# Substitutions in a nanobody against a Micromonosporaceae Yx(FWY)xxD lipoprotein

Target sequence: MRRFVRGAVLVLTGLVLSGCSDPGAGAPAGVSAAPSSTATGTALYAVDSRTLDEIVIDAQGFVLYRSDRDTAAPTWSACEGQCRQSWLPAPCEGEVRVEGIDRQLVGCFDRSDGSRQLSLAGWPLYGYAGDRMPGDANGHGQSGIWFAIRPDGDNAVYVP

Starting nanobody (VHH) sequence: EVQLVESGGGLVQPGRSLTLSCAASGFTISGNSVGWYRQAPGKQRELVAAILSGLIRRADSVKGRFTISRDNAKNSIYLQMNSLRPEDTALYYCALTVGPIIIVAVEDNSYWGQGTQVTVSS

This is the structural model for those sequences.
């Protein structure tokens, strides 16, 4: 549920100036941080992996995974408790940029704690805490149930 | 001073192959998103292929025909173009974005080369 009271921090660009010394009274470029949107960087991209063929990554280039213990119809996550220390639910917040994936397959669902998680073809999506750099796929094959996810929602298969 | 210098363009017949090269200087390409873009006359500049680490994004129109690669030791990026078609005729640009984000949008790139012309004509 969203009861986001965004902090009422207004970004006023207006310093009221009483002098006419400069042609414009704008903020200096490069010093203002853009307002951080919690949805900035939320994306699902289809990419080619050398070893796993076509897979899905997030906006930071980290591989997304599904679990065979979850269900897709209905969408439901079996990953609770200690599972979440390793498998990080992909947040469904704001606008999600989607490239190379059928947008109709992309969804959101509520977890048991009320947070919202991204899904693909009904499968809950996760990052893996053991992936240190973009392109790492260290979660693939874990426990025989965790796999990088393809753009169509199927498990990725190692390309010989 | 960051420079990206493309080479390898030219006039080729349909069905032939061409390899484009992009030499980067003043910046290390490792750890950054690098890619090839193209602009045909009268059209907007578009992504052809981008690479970050071992991950590759390609335009659907070139899938199966074009392959992007990088050589970090030579600080260079390559585009192998096979089965060229007249619609591949364009000015091809090498581009780089600072950061670990694979970029699709033209406006997200930080540095551009001057481009190399590829013309596919019988």
């Amino acid at each position: 549920m969203r009861r986001f009271v965004r902090g009422a921090v207004l970004v006023l660009t207006g310093l009221v100036l009483s002098g006419c010394s400069d042609p414009g009274a704008g903020a200096p470029a490069g010093v203002s941080a853009a307002p951080s949107s919690t949805a900035t960087g939320t994306a699902l991209y289809a990419v080619d992996s050398r070893t796993l063929d076509e897979i899905v990554i997030d906006a930071q280039g980290f591989v997304l995974y599904r679990s065979d213990r979850d269900t897709a119809a209905p969408t439901w996550s079996a990953c609770e408790g200690q599972c979440r220390q390793s498998w990080l639910p992909a947040p469904c917040e704001g606008e999600v940029r989607v490239e190379g994936i059928d947008r109709q397959l992309v969804g959101c669902f509520d977890r048991s704690d009320g947070s919202r998680q991204l899904s693909l073809a009904g499968w809950p999506l996760y990052g893996y805490a053991g992936d240190r750099m973009p392109g790492d796929a260290n979660g693939h094959g874990q426990s025989g149930i965790w796999f990088a996810i393809r753009p169509d929602g199927d498990n990725a298969v190692y390309v010989p | 001073e960051v420079q990206l210098v493309e080479s390898g363009g030219g006039l080729v017949q349909p069905g032939r192959s061409l390899t484009l090269s992009c030499a980067a200087s003043g910046f290390t390409i490792s750890g950054n998103s690098v890619g090839w873009y193209r602009q045909a006359p009268g059209k907007q500049r578009e992504l052809v292929a981008a690479i970050l680490s071992g991950l590759i994004r390609r335009a659907d129109s070139v899938k199966g025909r074009f392959t992007i690669s990088r050589d970090n030791a030579k600080n260079s990026i390559y585009l192998q173009m096979n089965s060229l078609r007249p619609e591949d005729t364009a000015l091809y640009y090498c581009a780089l974005t600072v950061g670990p984000i694979i970029i699709v949008a033209v406006e997200d790139n930080s540095y551009w080369g001057q481009g190399t012309q590829v013309t596919v004509s019988s």

The target is a putative lipoprotein with a Yx(FWY)xxD motif from Micromonosporaceae, and the sequence shown may be one domain of it. All structures here are computer models, and every effect on binding is predicted from them rather than measured. Numbering is sequential along each chain and follows no antibody scheme.

The site combines hydrophobic strand residues of the target (Tyr45, Val47, Ile57), acidic strand residues (Asp48, Glu54, Glu99) and nearby loops. In the starting nanobody, CDR2 meets the target at Val47 through Ser49, Ile57, Glu99, and the loop residues Pro134 and Gly135. From CDR3, Ile101 rests on target Ala59 and Ile102 on target Tyr45, while framework Lys63 forms a salt bridge with target Glu54.

Each mutant adds one substitution to the running best, initially the starting design, and is compared with it.

## Arg58Asn

Arg58 in CDR2 forms a salt bridge with target Asp48. With asparagine in its place, predicted affinity is about the same, and the starting design remains the running best. The shorter, neutral side chain only grazes Asp48, but the pose shifts and binder Ile101 gains contact with target Gln60, which may offset the lost charge pair.

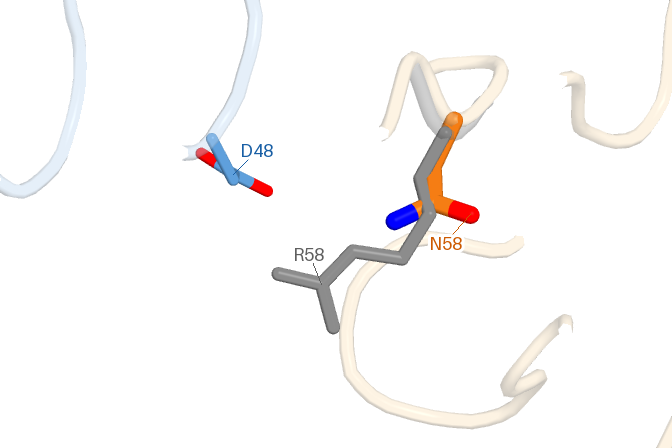
Arg58Asn beside target Asp48, with the old side chain in gray, the new one in orange and the target in blue. Only one of the repeated predictions is pictured each time, with dashes for its possible hydrogen bonds; the description keeps to bonds found in a majority of the models.

## Ile102Phe

This mutant replaces CDR3 Ile102, which lies against target Tyr45, with phenylalanine. The modelled interaction gets stronger, and the mutant becomes the running best. In a shifted pose, Phe102 sits on target Val47 and Ile57, while binder Val104 takes up contact with Tyr45. The broad aromatic ring probably covers this hydrophobic strand surface better than isoleucine can, and it shares Val47 and Ile57 with binder Leu55, bringing both CDRs onto one patch.

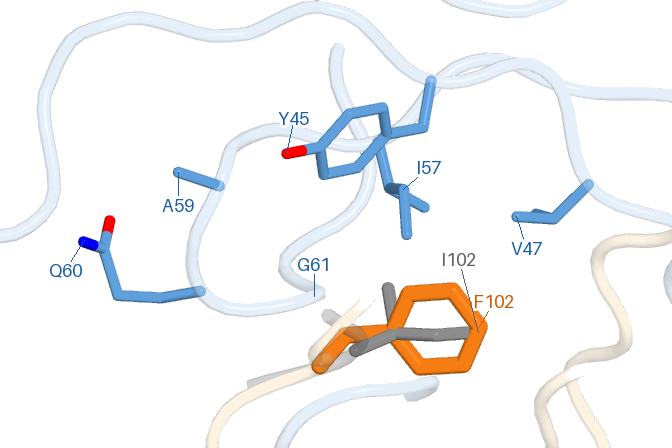
Ile102Phe with target Tyr45, Val47, Ile57 and Ala59 through Gly61, the old binder superposed on the new pose.

## Asn109Ala

Asn109, a CDR3 residue with no persistent target contact, becomes alanine. Predicted affinity rises sharply, and the substitution is carried forward with Ile102Phe.

Ala109 has no persistent contact either, and the gains appear elsewhere. Binder Ser53 regains a hydrogen bond to the backbone of target Pro134 that is present in the starting design, binder Arg57 forms a salt bridge with target Glu99, and binder Phe102 now also reaches target Tyr45. Alanine may favor a CDR3 conformation that seats the whole nanobody better, although this indirect route is an inference.

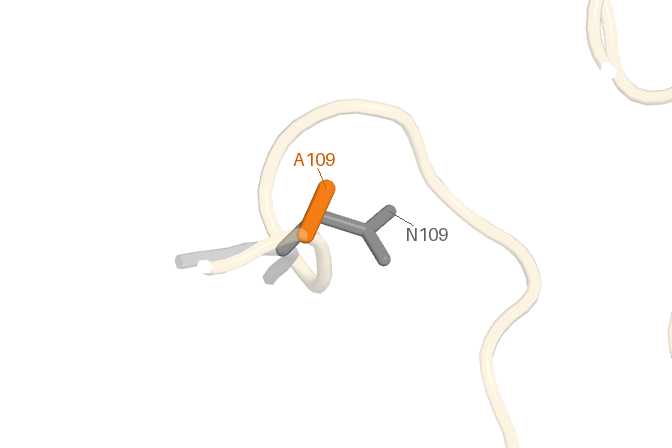
Asn109Ala, with no target residue near enough to be drawn.

## Ser53Ala

In CDR2, Ser53 hydrogen-bonds to the backbone of target Pro134. Changing it to alanine has a neutral predicted effect, so serine stays. Without the hydroxyl, the residue loses that bond and only brushes Pro134. The bond seems to add little, perhaps because water can satisfy the same groups.

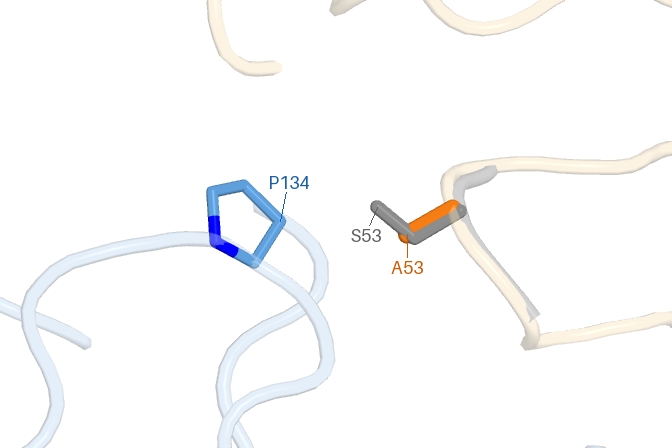
Ser53Ala next to target Pro134, the old binder superposed on the new pose.

## Asp108Ala

Alanine replaces CDR3 Asp108, which forms a salt bridge with target Arg97 in the running best. The modelled interaction gets much weaker, and the substitution is not kept.

Ala108 makes no lasting target contact. Binder Glu107 takes over the pairing with Arg97, but binder Arg57 loses its salt bridge to target Glu99, and binder Phe102 leaves target Tyr45. Both of those contacts appear with Asn109Ala, which suggests that this stretch of CDR3 helps position the wider interface. Supplying the negative charge from the next residue is apparently not enough.

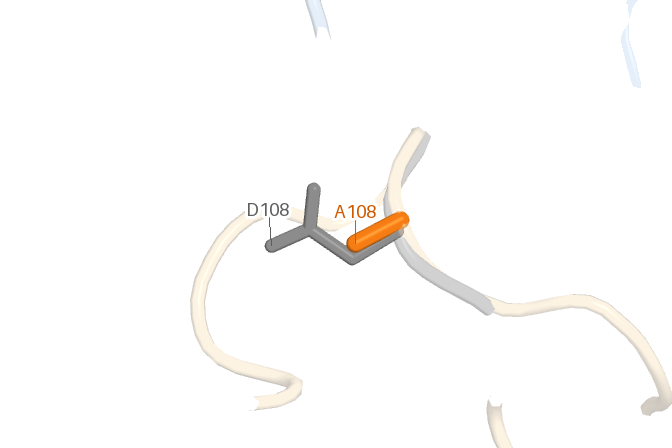
Asp108Ala, the old binder superposed on the new pose, with no target residue in drawing range.

## Gly99Arg

Gly99 of CDR3, which has no consistent contact with the target, is changed to arginine. The predicted effect is positive, and Gly99Arg joins Ile102Phe and Asn109Ala in the running best. Arg99 finds no consistent partner either, so the contacts do not explain the gain. A less flexible loop or long-range attraction to the acidic target are possibilities.

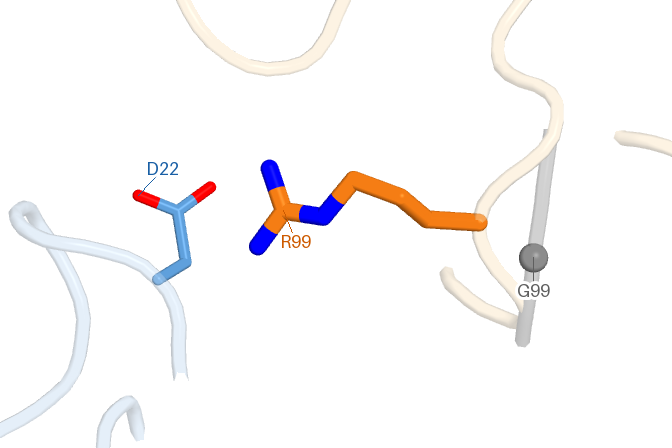
Gly99Arg with target Asp22, the old binder superposed on the new pose.

## Ser53Arg

Here arginine replaces Ser53, the CDR2 residue bonded to the backbone of target Pro134. Predicted affinity holds level, and the running best stands. Arg53 preserves the hydrogen bond and lies along target Met133 and Pro134, while binder Leu55 trades contact with target Ser49 for Gly61. The cost of ordering a long, flexible side chain may cancel the added packing.

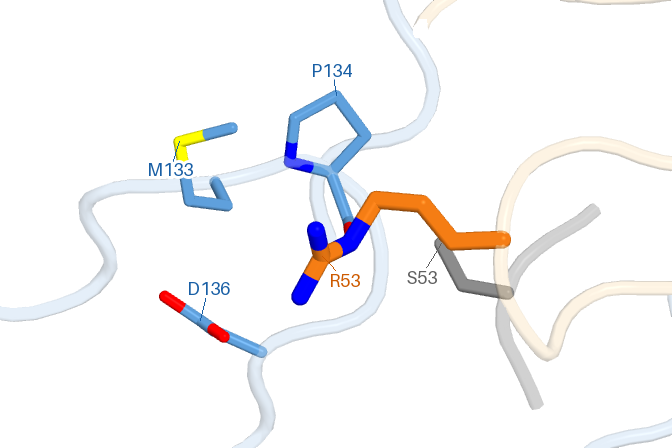
Ser53Arg with target Met133, Pro134 and Asp136.

## Pro100Ile

Pro100 in CDR3 makes only glancing contact with Gln60 in a target loop. Isoleucine at this position leaves the modelled interaction about as strong as before and is not adopted. Ile100 is just as marginal to Gln60, so its hydrophobic side chain seems to find little to cover.

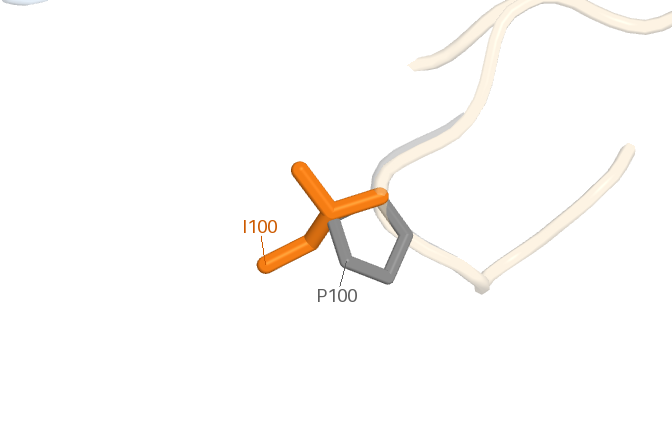
Pro100Ile, the old binder superposed on the new pose, with no target residue close enough to show.

## Glu107Asp

This substitution shortens CDR3 Glu107, which has no stable target contact in the running best, to aspartate. The predicted effect is negligible, and glutamate is retained. Asp107 keeps the charge and likewise lacks a partner, which probably explains the tolerance. Binder Leu55 picks up contact with target Gly61 without evident benefit.

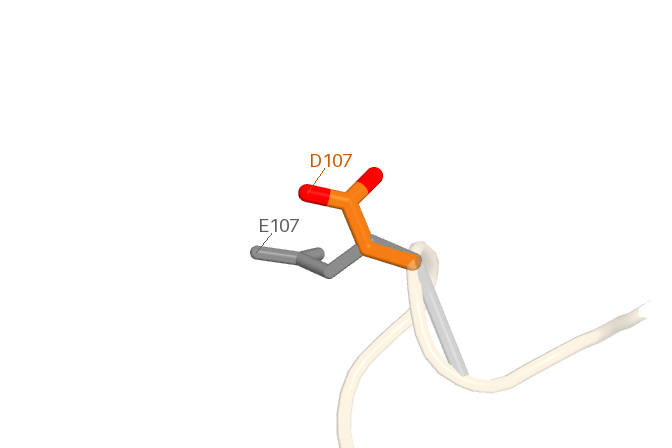
Glu107Asp, the old binder superposed on the new pose, with no target residue near enough to appear.

## Tyr111Ser

Tyr111, at the end of CDR3 and without a regular target partner, becomes serine. Predicted affinity scarcely moves, and the running best is unchanged. Ser111 does not engage the target either, suggesting that the interface has no need of this aromatic ring.

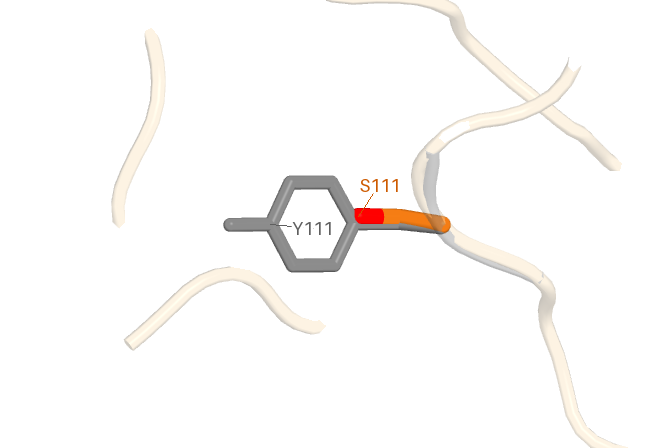
Tyr111Ser, the old binder superposed on the new pose, with no target residue in range.

## Pro100Arg

Arginine takes the place of binder Pro100, which skims target Gln60. The modelled interaction is essentially unchanged, so proline stays. Despite its length, Arg100 also only skims Gln60. Since arginine is favorable at the adjacent position 99, added positive charge alone seems insufficient to improve this loop.

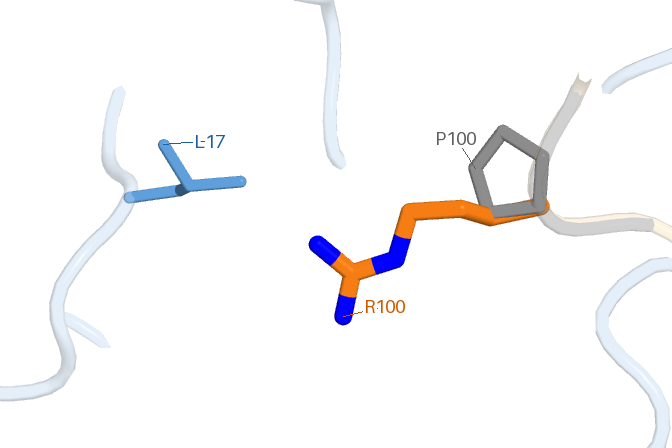
Pro100Arg with target Leu17.

## Ile101Leu

In the running best, CDR3 Ile101 lightly touches target Ala59 and Gln60. Exchanging it for leucine makes no appreciable difference to predicted affinity, and isoleucine is kept. Leu101 makes the same faint contacts, probably too loose for the branching of the side chain to matter.

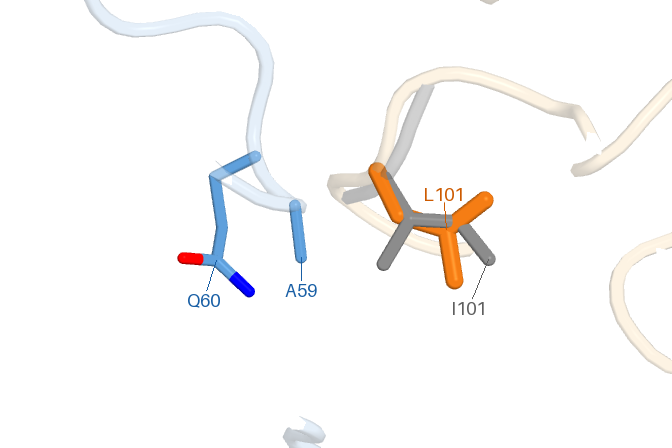
Ile101Leu beside target Ala59 and Gln60.

## Ile56Thr

CDR2 Ile56, whose backbone hydrogen-bonds to the backbone of target Asp48, is replaced by threonine. The predicted effect is neutral, and the mutant is set aside. Thr56 makes the same bond. A main-chain contact plausibly survives because threonine, though more polar, is also β-branched and can support a similar conformation.

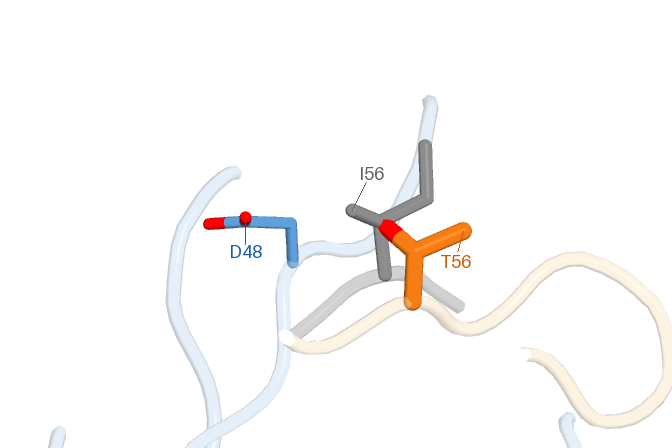
Ile56Thr beside target Asp48.

## Pro100Ala

Binder Pro100, at the fringe of target Gln60, is changed to alanine. Predicted affinity neither rises nor falls appreciably, leaving the running best in place. Ala100 remains at that fringe, and binder Leu55 adds contact with target Gly61. The backbone restraint imposed by proline appears dispensable here.

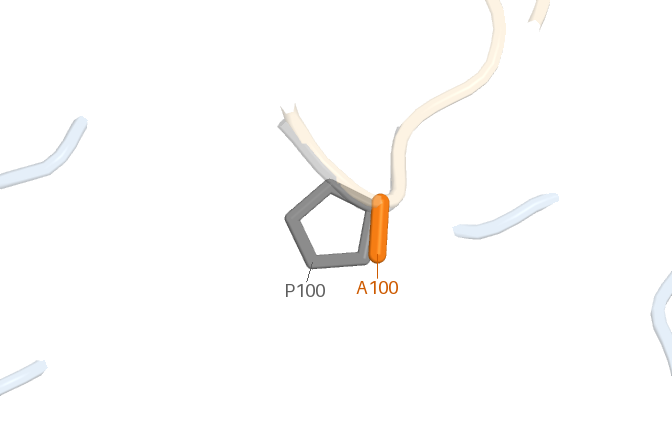
Pro100Ala, with no target residue close enough to be drawn.

## Leu55Gly

Leu55 in CDR2 nestles against target Val47, Ser49, Ile57 and Gly135, and this mutant replaces it with glycine. Predicted affinity falls steeply, and leucine is retained. The mutant cannot be placed reliably on the target, so no new contacts can be assigned. Leucine probably acts as a hydrophobic anchor between the target's strands and its Gly135 loop. Glycine removes that packing and may also loosen CDR2.

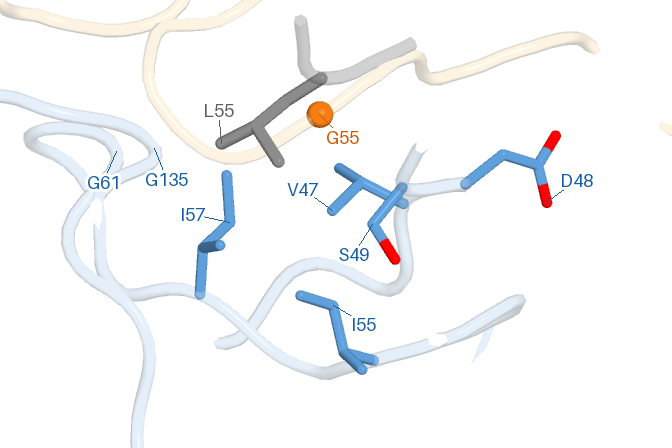
Leu55Gly, the mutant superposed on the earlier design's pose, with target Val47, Asp48, Ser49, Ile55, Ile57, Gly61 and Gly135.

## Ser53Met

Methionine is substituted for binder Ser53, the hydrogen-bond partner of the target Pro134 backbone. The strength of the modelled interaction stays similar, and the substitution is not carried forward. The pose shifts, Met53 leans on Pro134 without the hydrogen bond, and binder Leu55 gains contact with target Gly61. Together with the alanine and arginine mutants, this suggests a position that tolerates varied size and polarity.

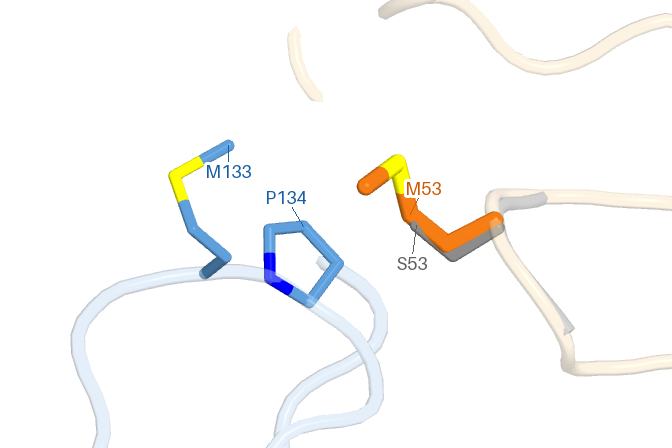
Ser53Met with target Met133 and Pro134, the old binder superposed on the new pose.

## Pro100Leu

Leucine replaces binder Pro100, which only just reaches target Gln60. There is no clear predicted effect, and proline remains. Leu100 engages Gln60 no more firmly. Isoleucine, arginine, alanine and leucine all behave alike here, most likely because the side chain lies largely outside the interface.

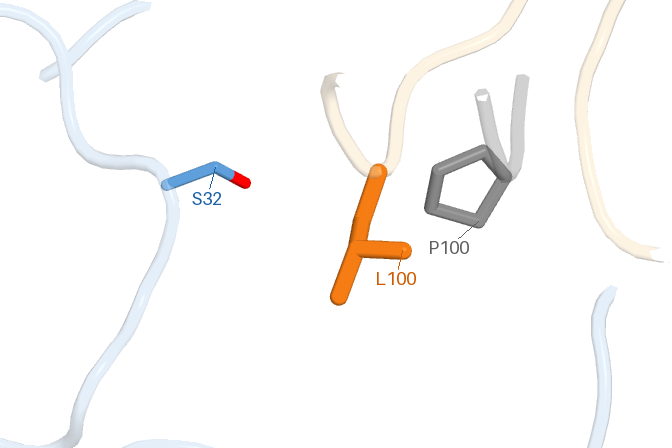
Pro100Leu with target Ser32.

## Ile102Phe/Asn109Ala/Gly99Arg

The best design overall carries Ile102Phe/Asn109Ala/Gly99Arg. Its predicted affinity is far above that of the starting nanobody, and its interface is modelled with confidence.

Final sequence: EVQLVESGGGLVQPGRSLTLSCAASGFTISGNSVGWYRQAPGKQRELVAAILSGLIRRADSVKGRFTISRDNAKNSIYLQMNSLRPEDTALYYCALTVRPIFIVAVEDASYWGQGTQVTVSS

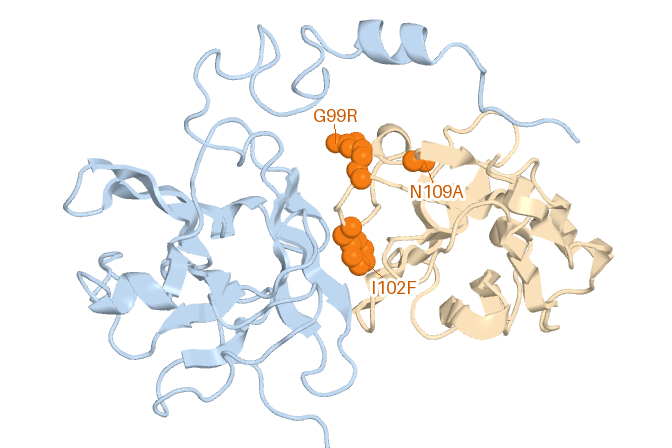
The whole final complex, with the target in pale blue, the binder in pale orange and the side chains that differ from the start as orange spheres.

Against this target, the predictions favor hydrophobic cover of the strand surface formed by Tyr45, Val47 and Ile57. Binder Leu55 supplies an aliphatic anchor on Val47 and Ile57. At binder position 102, an aromatic ring is preferred to isoleucine: Phe102 spans the patch, and its backbone hydrogen-bonds to that of target Ala59. Binder Val104 extends the cover over target Tyr45 and Glu99.

Around this core, binder Arg57, Arg58 and Lys63 pair with target Glu99, Asp48 and Glu54, respectively. Basic side chains suit these acidic partners, although only Arg58 is tested, and it is replaceable by asparagine in the starting design. CDR2 also hydrogen-bonds to the target backbone at Ala46, Asp48 and Pro134, and binder Leu52 rests on Pro134.

In CDR3, the predictions favor arginine over glycine at 99, alanine over asparagine at 109, and aspartate over alanine at 108, even though the Asp108 salt bridge is not among the final model's main contacts. The substitutions tried at binder positions 53, 56, 100, 101, 107 and 111 offer no predicted gain. The changes to avoid are stripping the side chain from Leu55 and replacing Asp108 with alanine, each of which greatly weakens the modelled interaction.